Nanobody recognition of an Acorus glucosidase

The target is glucan endo-1,3-beta-glucosidase 12 from Acorus, possibly a single domain of it.

Target sequence: MEHHGAMVLVMFTLLCISINLNNCYADGQWCISNPNASDDVLQKGIDWACGVGGADCSAIQPNQPCYEPNTVADHASYAFNSYWQKNKKQGATCDFSGAAQQVSNDPSHGDCKFQSDP

Starting nanobody, numbered sequentially along the chain: QVQLQESGGGLVQAGGSLRLSCAASGNISSLDVVGWYRQAPGKERELVASILGVNVTGYADSVKGRFTISRDNAKNTVYLQMNSLKPEDTAVYYCAALKLSGIFGIRLGESDFEYWGQGTQVTVSS

This is the structural model for those sequences.
Amino acid sequence: MEHHGAMVLVMFTLLCISINLNNCYADGQWCISNPNASDDVLQKGIDWACGVGGADCSAIQPNQPCYEPNTVADHASYAFNSYWQKNKKQGATCDFSGAAQQVSNDPSHGDCKFQSDP
Amino acid sequence: QVQLQESGGGLVQAGGSLRLSCAASGNISSLDVVGWYRQAPGKERELVASILGVNVTGYADSVKGRFTISRDNAKNTVYLQMNSLKPEDTAVYYCAALKLSGIFGIRLGESDFEYWGQGTQVTVSS
Repeated sequence: MEHHGAMVLVMFTLLCISINLNNCYADGQWCISNPNASDDVLQKGIDWACGVGGADCSAIQPNQPCYEPNTVADHASYAFNSYWQKNKKQGATCDFSGAAQQVSNDPSHGDCKFQSDP
Repeated sequence: QVQLQESGGGLVQAGGSLRLSCAASGNISSLDVVGWYRQAPGKERELVASILGVNVTGYADSVKGRFTISRDNAKNTVYLQMNSLKPEDTAVYYCAALKLSGIFGIRLGESDFEYWGQGTQVTVSS
């Protein structure tokens, strides 16, 4: 007897993560840069978020815990998340003109901690 | 060259609403950030709301949940919808805009805004 229905469901659950309630993680969400976004768009998002957007971006300055890796994408991930966590309860979206995405895996690394406000 | 002109200010009773408009004489879609600042008598000018692109918004804590900024590139206009107005919202409201350089690490403040409107008075009576 073939188990195509059950096997496909289990495989979709493990691969999809989105339909499996155990593997589709909804808690501990972060807002990080989209890998397809250009550095130019990401830098505009950083400049806005860290300035008039009101995020605290001190951690991505030189000699601070989130400076390395020194890439626009990693700095944008920190800035976007700082902005989004601070403002999501007031309706802020994780979008940044398509330059951001929500993820369920904690992007923290080393001494660089990304907040996740419940 | 972009010129900005605010409209929609006026006198309103506390609890009321106003919608401010910021019309641009150039192509506003070429400007990355549009913000609304306000200045009450005897106070420093403060950022009220800003929008990056068409849907990335930020607000001062004092107006969160009451004010909404939006951008309509087809009408070349940015709006500030102000609901549940309070007497402390009384100020001259200025529209400001800038084109981001894309230079890594710049922290935006009031002095970075390149284009400013003339201001529109909002007065909220008790």

All structures and binding outcomes here are computed predictions, not measurements.

1. The first candidate carries Val56Pro in the binder's CDR2, where valine packs against the target's Trp48 and Phe96. The predicted outcome for binding is a large improvement, and this becomes the working design. Proline keeps both contacts, while the binder's neighboring Asn55 gains hydrogen bonds to the backbone of target Phe96 and Ser97. Proline's ring probably holds the loop in a shape that presents Asn55 well.

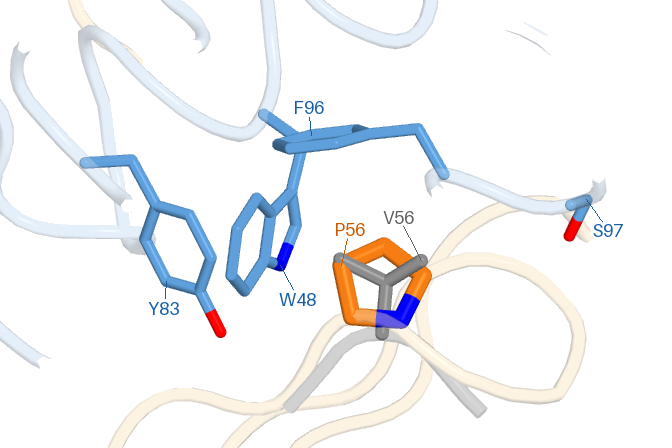
Val56Pro beside target Trp48, Tyr83, Phe96 and Ser97, with the old side chain gray, the new one orange and target residues blue. Each close-up shows one of several predicted models, with close polar atoms joined by dashes; the description keeps to bonds found in a majority of the models.

2. Pro56Asn, Thr57Ser and Leu100Ile come together. Pro56 rests on the target's Trp48 and Phe96, the Thr57 backbone hydrogen-bonds to its Tyr83, and Leu100, in CDR3, packs on its Lys44 and Asp47. For this candidate, predicted binding is lower, and the working design stands. The replacements keep those contacts, and Asn56 adds hydrogen bonds to the target backbone at Thr93 and Phe96. However, the binder's Asn55 loses its bonds to the Phe96 and Ser97 backbone, which may outweigh the gain.

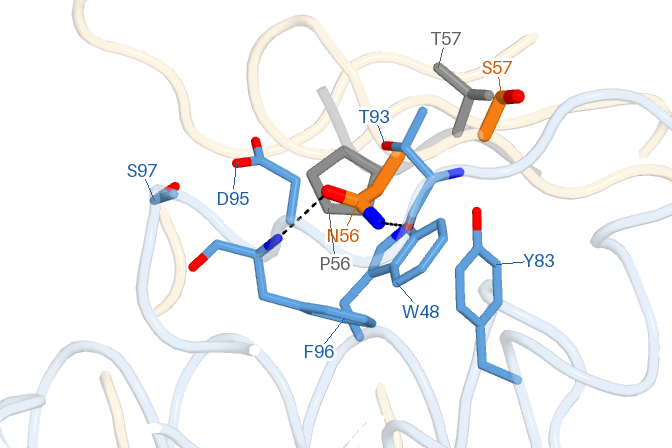
Pro56Asn and Thr57Ser near target Trp48, Tyr83, Thr93, Asp95 and Phe96.

3. The changes are Ile51Val and Leu52Gly in CDR2 and Phe104His in CDR3. Ile51 grazes the target's Trp48, Leu52 packs against it, and Phe104 lies on target Gln43. What the trio does is sharply reduce predicted binding, leaving no reliable model of the complex. Stripping Leu52 of its side chain plausibly uncovers the tryptophan, though the three effects cannot be separated.

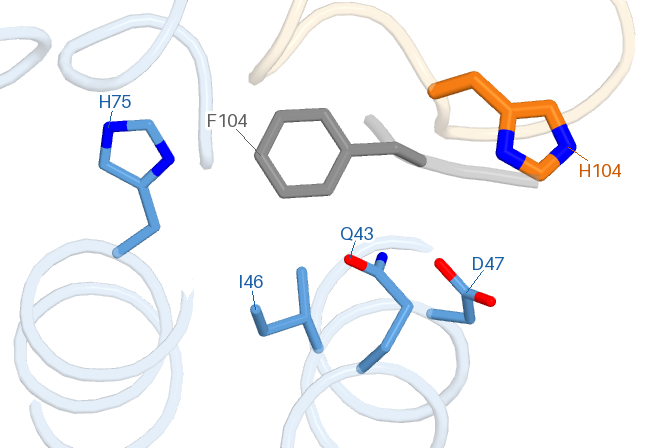
Phe104His near target Gln43, Ile46, Asp47 and His75.

4. Next come Asn55Val, Thr57Trp and Ile103Tyr. Asn55 hydrogen-bonds to the target's Asp95, Phe96 and Ser97, Thr57 bonds to its Tyr83, and Ile103 brushes its Gln43 and Asp47. Probably, these changes leave the binder holding the target far less tightly, since no convincing complex is predicted. Valine cannot make asparagine's side-chain hydrogen bonds, and the two aromatic rings may be hard to accommodate.

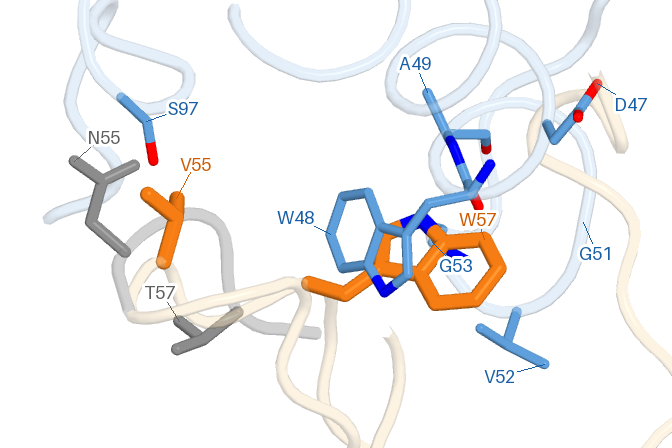
Asn55Val and Thr57Trp, laid onto the working design's pose, near target Trp48, Val52, Gly53 and Ser97.

5. This candidate alters CDR3 with Ile106Leu, Leu108Val and Ser111Lys. Of the old residues, only Leu108 has a steady contact, with the target's Asp47. Modelled engagement with the target intensifies, and all three changes enter the working design. Leu106 now packs on Asp47, while Val108 packs on target Asp47 and Val52 and makes backbone-to-backbone hydrogen bonds with both. Lys111 finds no lasting partner. The shorter valine may let the two main chains approach, though it is never tested alone.

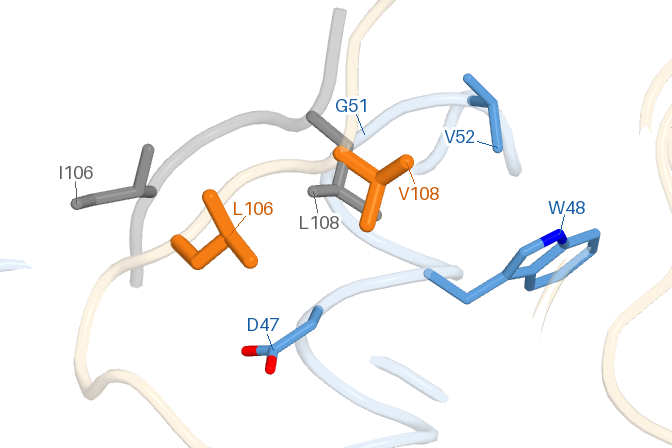
Leu108Val and Ile106Leu near target Asp47, Trp48, Gly51 and Val52.

6. Asn55Gln, Pro56Phe and Leu100Ile are combined. Asn55 bonds to the target's Asp95 through Ser97, Pro56 now nestles against its Trp48, Tyr83 and Phe96, and Leu100 meets its Lys44 and Asp47. The predicted effect on affinity is strongly detrimental, with no dependable binding arrangement. Glutamine may overreach asparagine's partners, and phenylalanine may crowd the aromatic cluster.

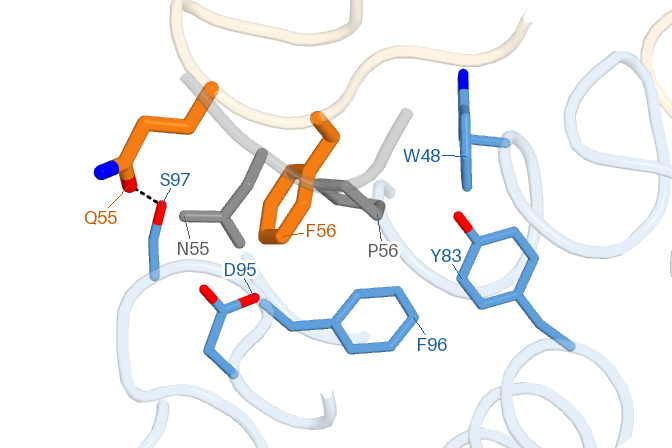
Pro56Phe and Asn55Gln near target Trp48, Tyr83, Asp95, Phe96 and Ser97.

7. A single change is made to the binder, Thr57Ser, at the residue whose backbone bonds to target Tyr83. The predicted outcome is a steep decline, and the complex becomes uncertain. The contacts do not explain this, because serine keeps that bond in candidate 2. Any benefit from threonine's methyl group may depend on the surrounding sequence.

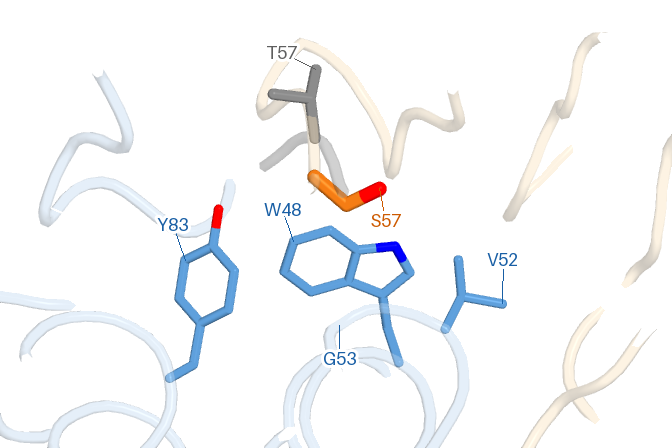
Thr57Ser near target Trp48, Val52, Gly53 and Tyr83.

8. Pro56Ala is joined by Gly102Thr and Gly109Leu in CDR3. Pro56 contacts the target's three aromatic residues, Gly102 skims its Gln43 and Asp47, and Gly109 skims its Val52. For this set, computed binding is lower, so it is not kept. Thr102 and Leu109 make only glancing contact. Ala56 retains target Trp48 and Phe96 but misses Tyr83, and the binder's Asn55 again loses its bonds to the target backbone. This supports the inference that proline organizes the loop.

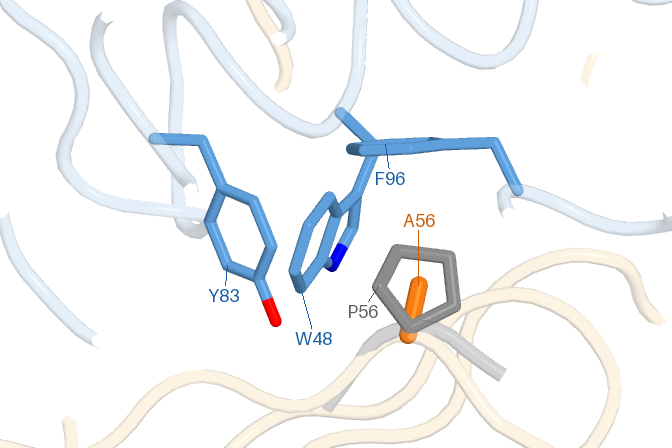
Pro56Ala near target Trp48, Tyr83 and Phe96.

9. Thr57Leu is tried alone, again at the backbone link to target Tyr83. What it does is greatly reduce predicted binding, and no trustworthy pose emerges. Leucine is larger and lacks both the hydroxyl and the branch next to the main chain, so it may disturb the loop's local shape.

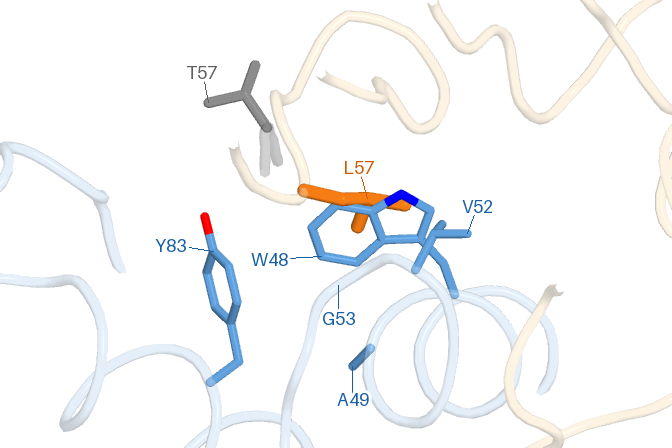
Thr57Leu, laid onto the working design's pose, near target Trp48, Val52, Gly53 and Tyr83.

10. The changes are Thr57Ile, Arg107Lys and Phe113Glu. Thr57 bonds to the target's Tyr83, while in CDR3 Arg107 packs on its Cys50 and Phe113 lightly touches its Val52. The binder is expected to hold the target much less tightly, with no clear placement. Isoleucine preserves threonine's branching but not its hydroxyl, and glutamate puts a charge near a nonpolar residue. Either could contribute.

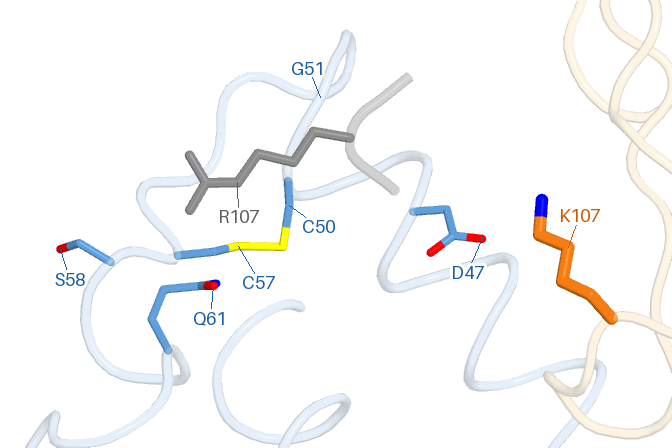
Arg107Lys, laid onto the working design's pose, near target Asp47, Cys50, Gly51 and Gln61.

11. Ile51Met, Leu106Arg and Val108Asn follow. Ile51 sits at the edge of the target's Trp48, Leu106 packs on its Asp47, and Val108 lies along its Asp47 and Val52. Predicted engagement fades markedly, and the binder has no well-defined position. Although arginine could in principle pair with aspartate, trading two nonpolar side chains for polar ones may spoil the close fit of CDR3.

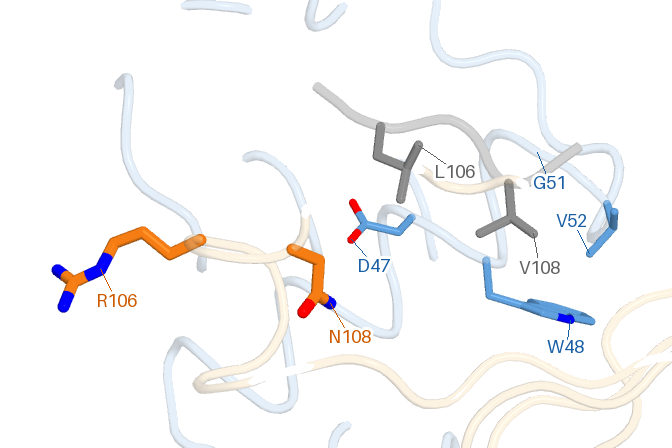
Val108Asn and Leu106Arg, laid onto the working design's pose, near target Asp47, Trp48, Gly51 and Val52.

12. This candidate carries Asn55Asp, Pro56Val and Val108Leu, the last two restoring starting residues. The outgoing residues contact, respectively, the target's Asp95 through Ser97, its aromatic cluster, and its Asp47 and Val52. The expected effect on affinity is severely detrimental, and no credible complex forms. Aspartate lacks the amide hydrogen-bond donor and would face the like charge of target Asp95, while the reversions probably undo earlier gains.

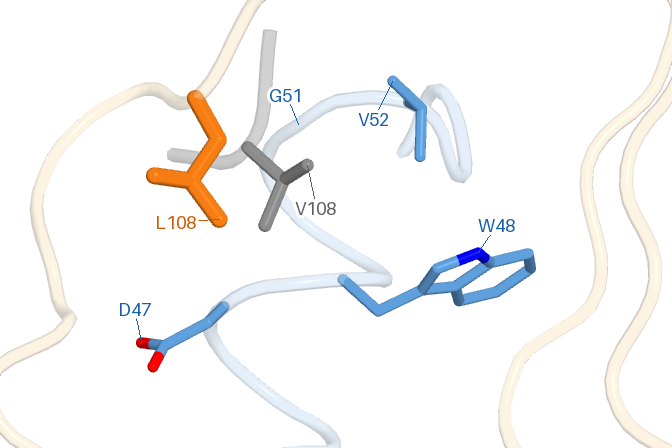
Val108Leu, laid onto the working design's pose, near target Asp47, Trp48, Gly51 and Val52.

13. Three changes are made: Val33Trp in CDR1, Leu52Asp and Thr57Met. Val33 and Leu52 both pack on the target's Trp48, and Thr57 bonds to its Tyr83. The predicted outcome is a large decline, without a reliable pose. Extra bulk and a negative charge both seem ill suited to the nonpolar lining around Trp48, although losing Thr57 might suffice.

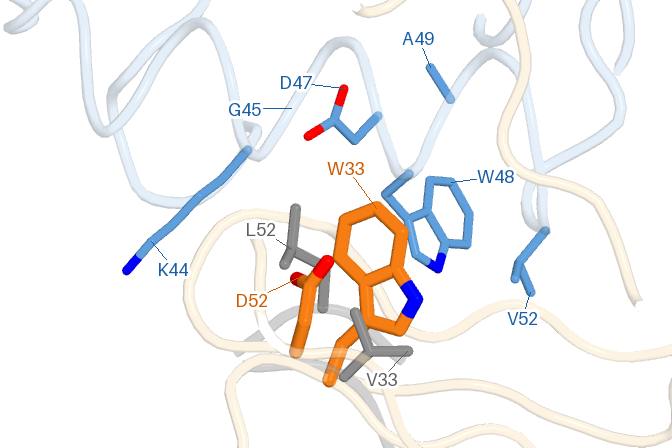
Leu52Asp and Val33Trp near target Lys44, Asp47, Trp48 and Val52.

14. Ser50Gly, Ile51Leu and Leu100Phe come next. Ser50, in CDR2, hydrogen-bonds to the target's Trp48 and packs on its Val52. Ile51 grazes that tryptophan, and Leu100 rests on target Lys44 and Asp47. For these changes, modelled binding is far lower, and the arrangement is unresolved. Glycine removes the hydroxyl that engages Trp48, and phenylalanine may fit poorly against the target helix.

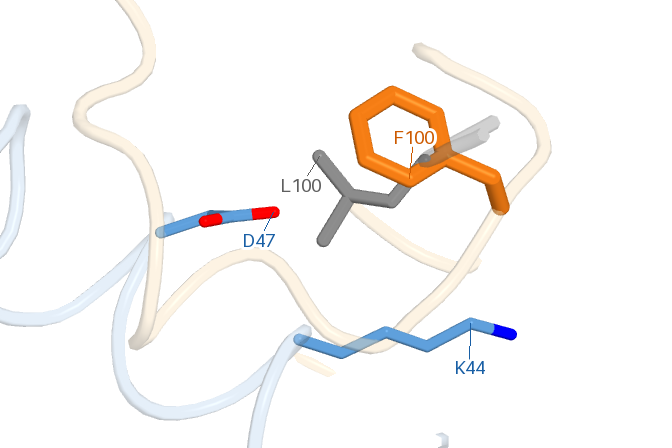
Leu100Phe, laid onto the working design's pose, near target Lys44 and Asp47.

15. Asn55His, Thr57Arg and Val108Ile replace residues that hydrogen-bond to the target's Asp95 through Ser97, its Tyr83, and its Asp47 and Val52, respectively. Together they cut predicted binding drastically, leaving no convincing complex. Each enlarges a residue at a close contact, so crowding is plausible, but none can be singled out.

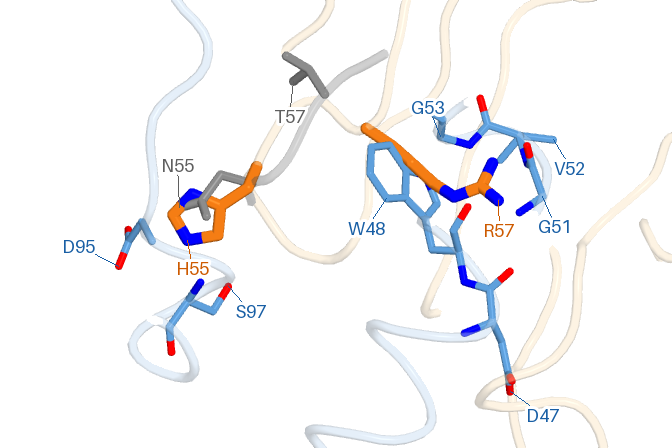
Asn55His and Thr57Arg, laid onto the working design's pose, near target Trp48, Val52, Asp95 and Ser97.

16. Gly58Ala in CDR2 accompanies Arg107Gly and Gly109Lys. Gly58 scarcely reaches the target's Trp48, Arg107 packs on its Cys50, and Gly109 brushes its Val52. The binder is predicted to hold the target more tightly, and all three changes are kept. Ala58 packs on target Trp48 and Gly53, whereas Gly107 and Lys109 touch only lightly. The binder's Ser50 gains a hydrogen bond to the target's Val52 backbone, and the Phe104 backbone gains one to its Asp47, although Leu106 leaves Asp47 and Val108 stops packing on Val52. The added methyl may fill a gap while glycine lets CDR3 resettle, but credit belongs to the set.

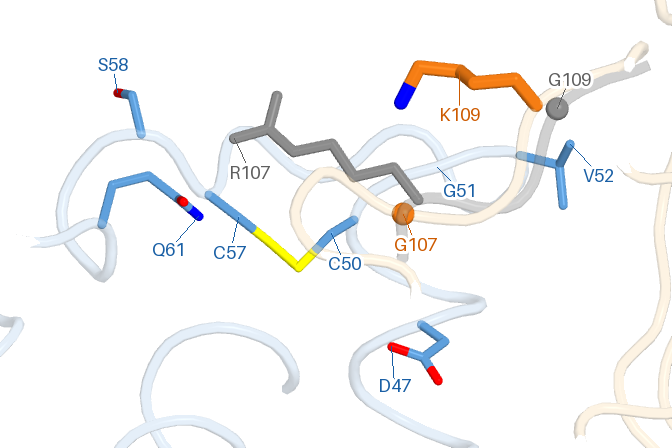
Arg107Gly and Gly109Lys near target Asp47, Cys50, Gly51, Val52 and Gln61.

Candidate 16 is the best overall, with a confidently modelled interface and predicted binding far above the start. It carries Val56Pro, Gly58Ala, Ile106Leu, Arg107Gly, Leu108Val, Gly109Lys and Ser111Lys.

Final sequence: QVQLQESGGGLVQAGGSLRLSCAASGNISSLDVVGWYRQAPGKERELVASILGVNPTAYADSVKGRFTISRDNAKNTVYLQMNSLKPEDTAVYYCAALKLSGIFGLGVKEKDFEYWGQGTQVTVSS

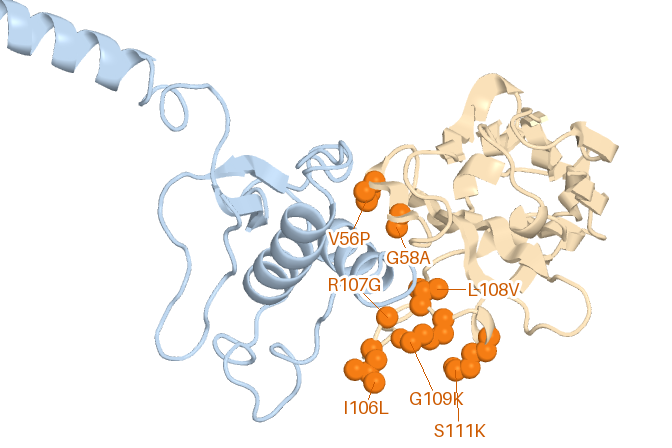
The final complex, with the target pale blue, the binder pale orange and side chains that differ from the start as orange spheres.

The predictions favor a binder that surrounds the target's Trp48 with modest nonpolar side chains, here Val33, Leu52, Pro56 and Ala58, and offers it a hydrogen bond from Ser50. Proline at 56 has the clearest support, apparently positioning Asn55's amide against the target's Asp95 through Ser97. Threonine is preferred at 57, where every candidate with a substitution fares worse.

Along the target helix, the models favor Leu100 against Lys44 and Asp47, and a compact Val108 whose backbone bonds to Asp47 and Val52. The binder's Asp32 keeps a salt bridge to target Lys44, though it is never varied. The predictions argue against extra bulk or charge around Trp48, replacing Asn55 or Thr57, and larger or polar residues at 108, with the caution that most of these changes are tested only in combination.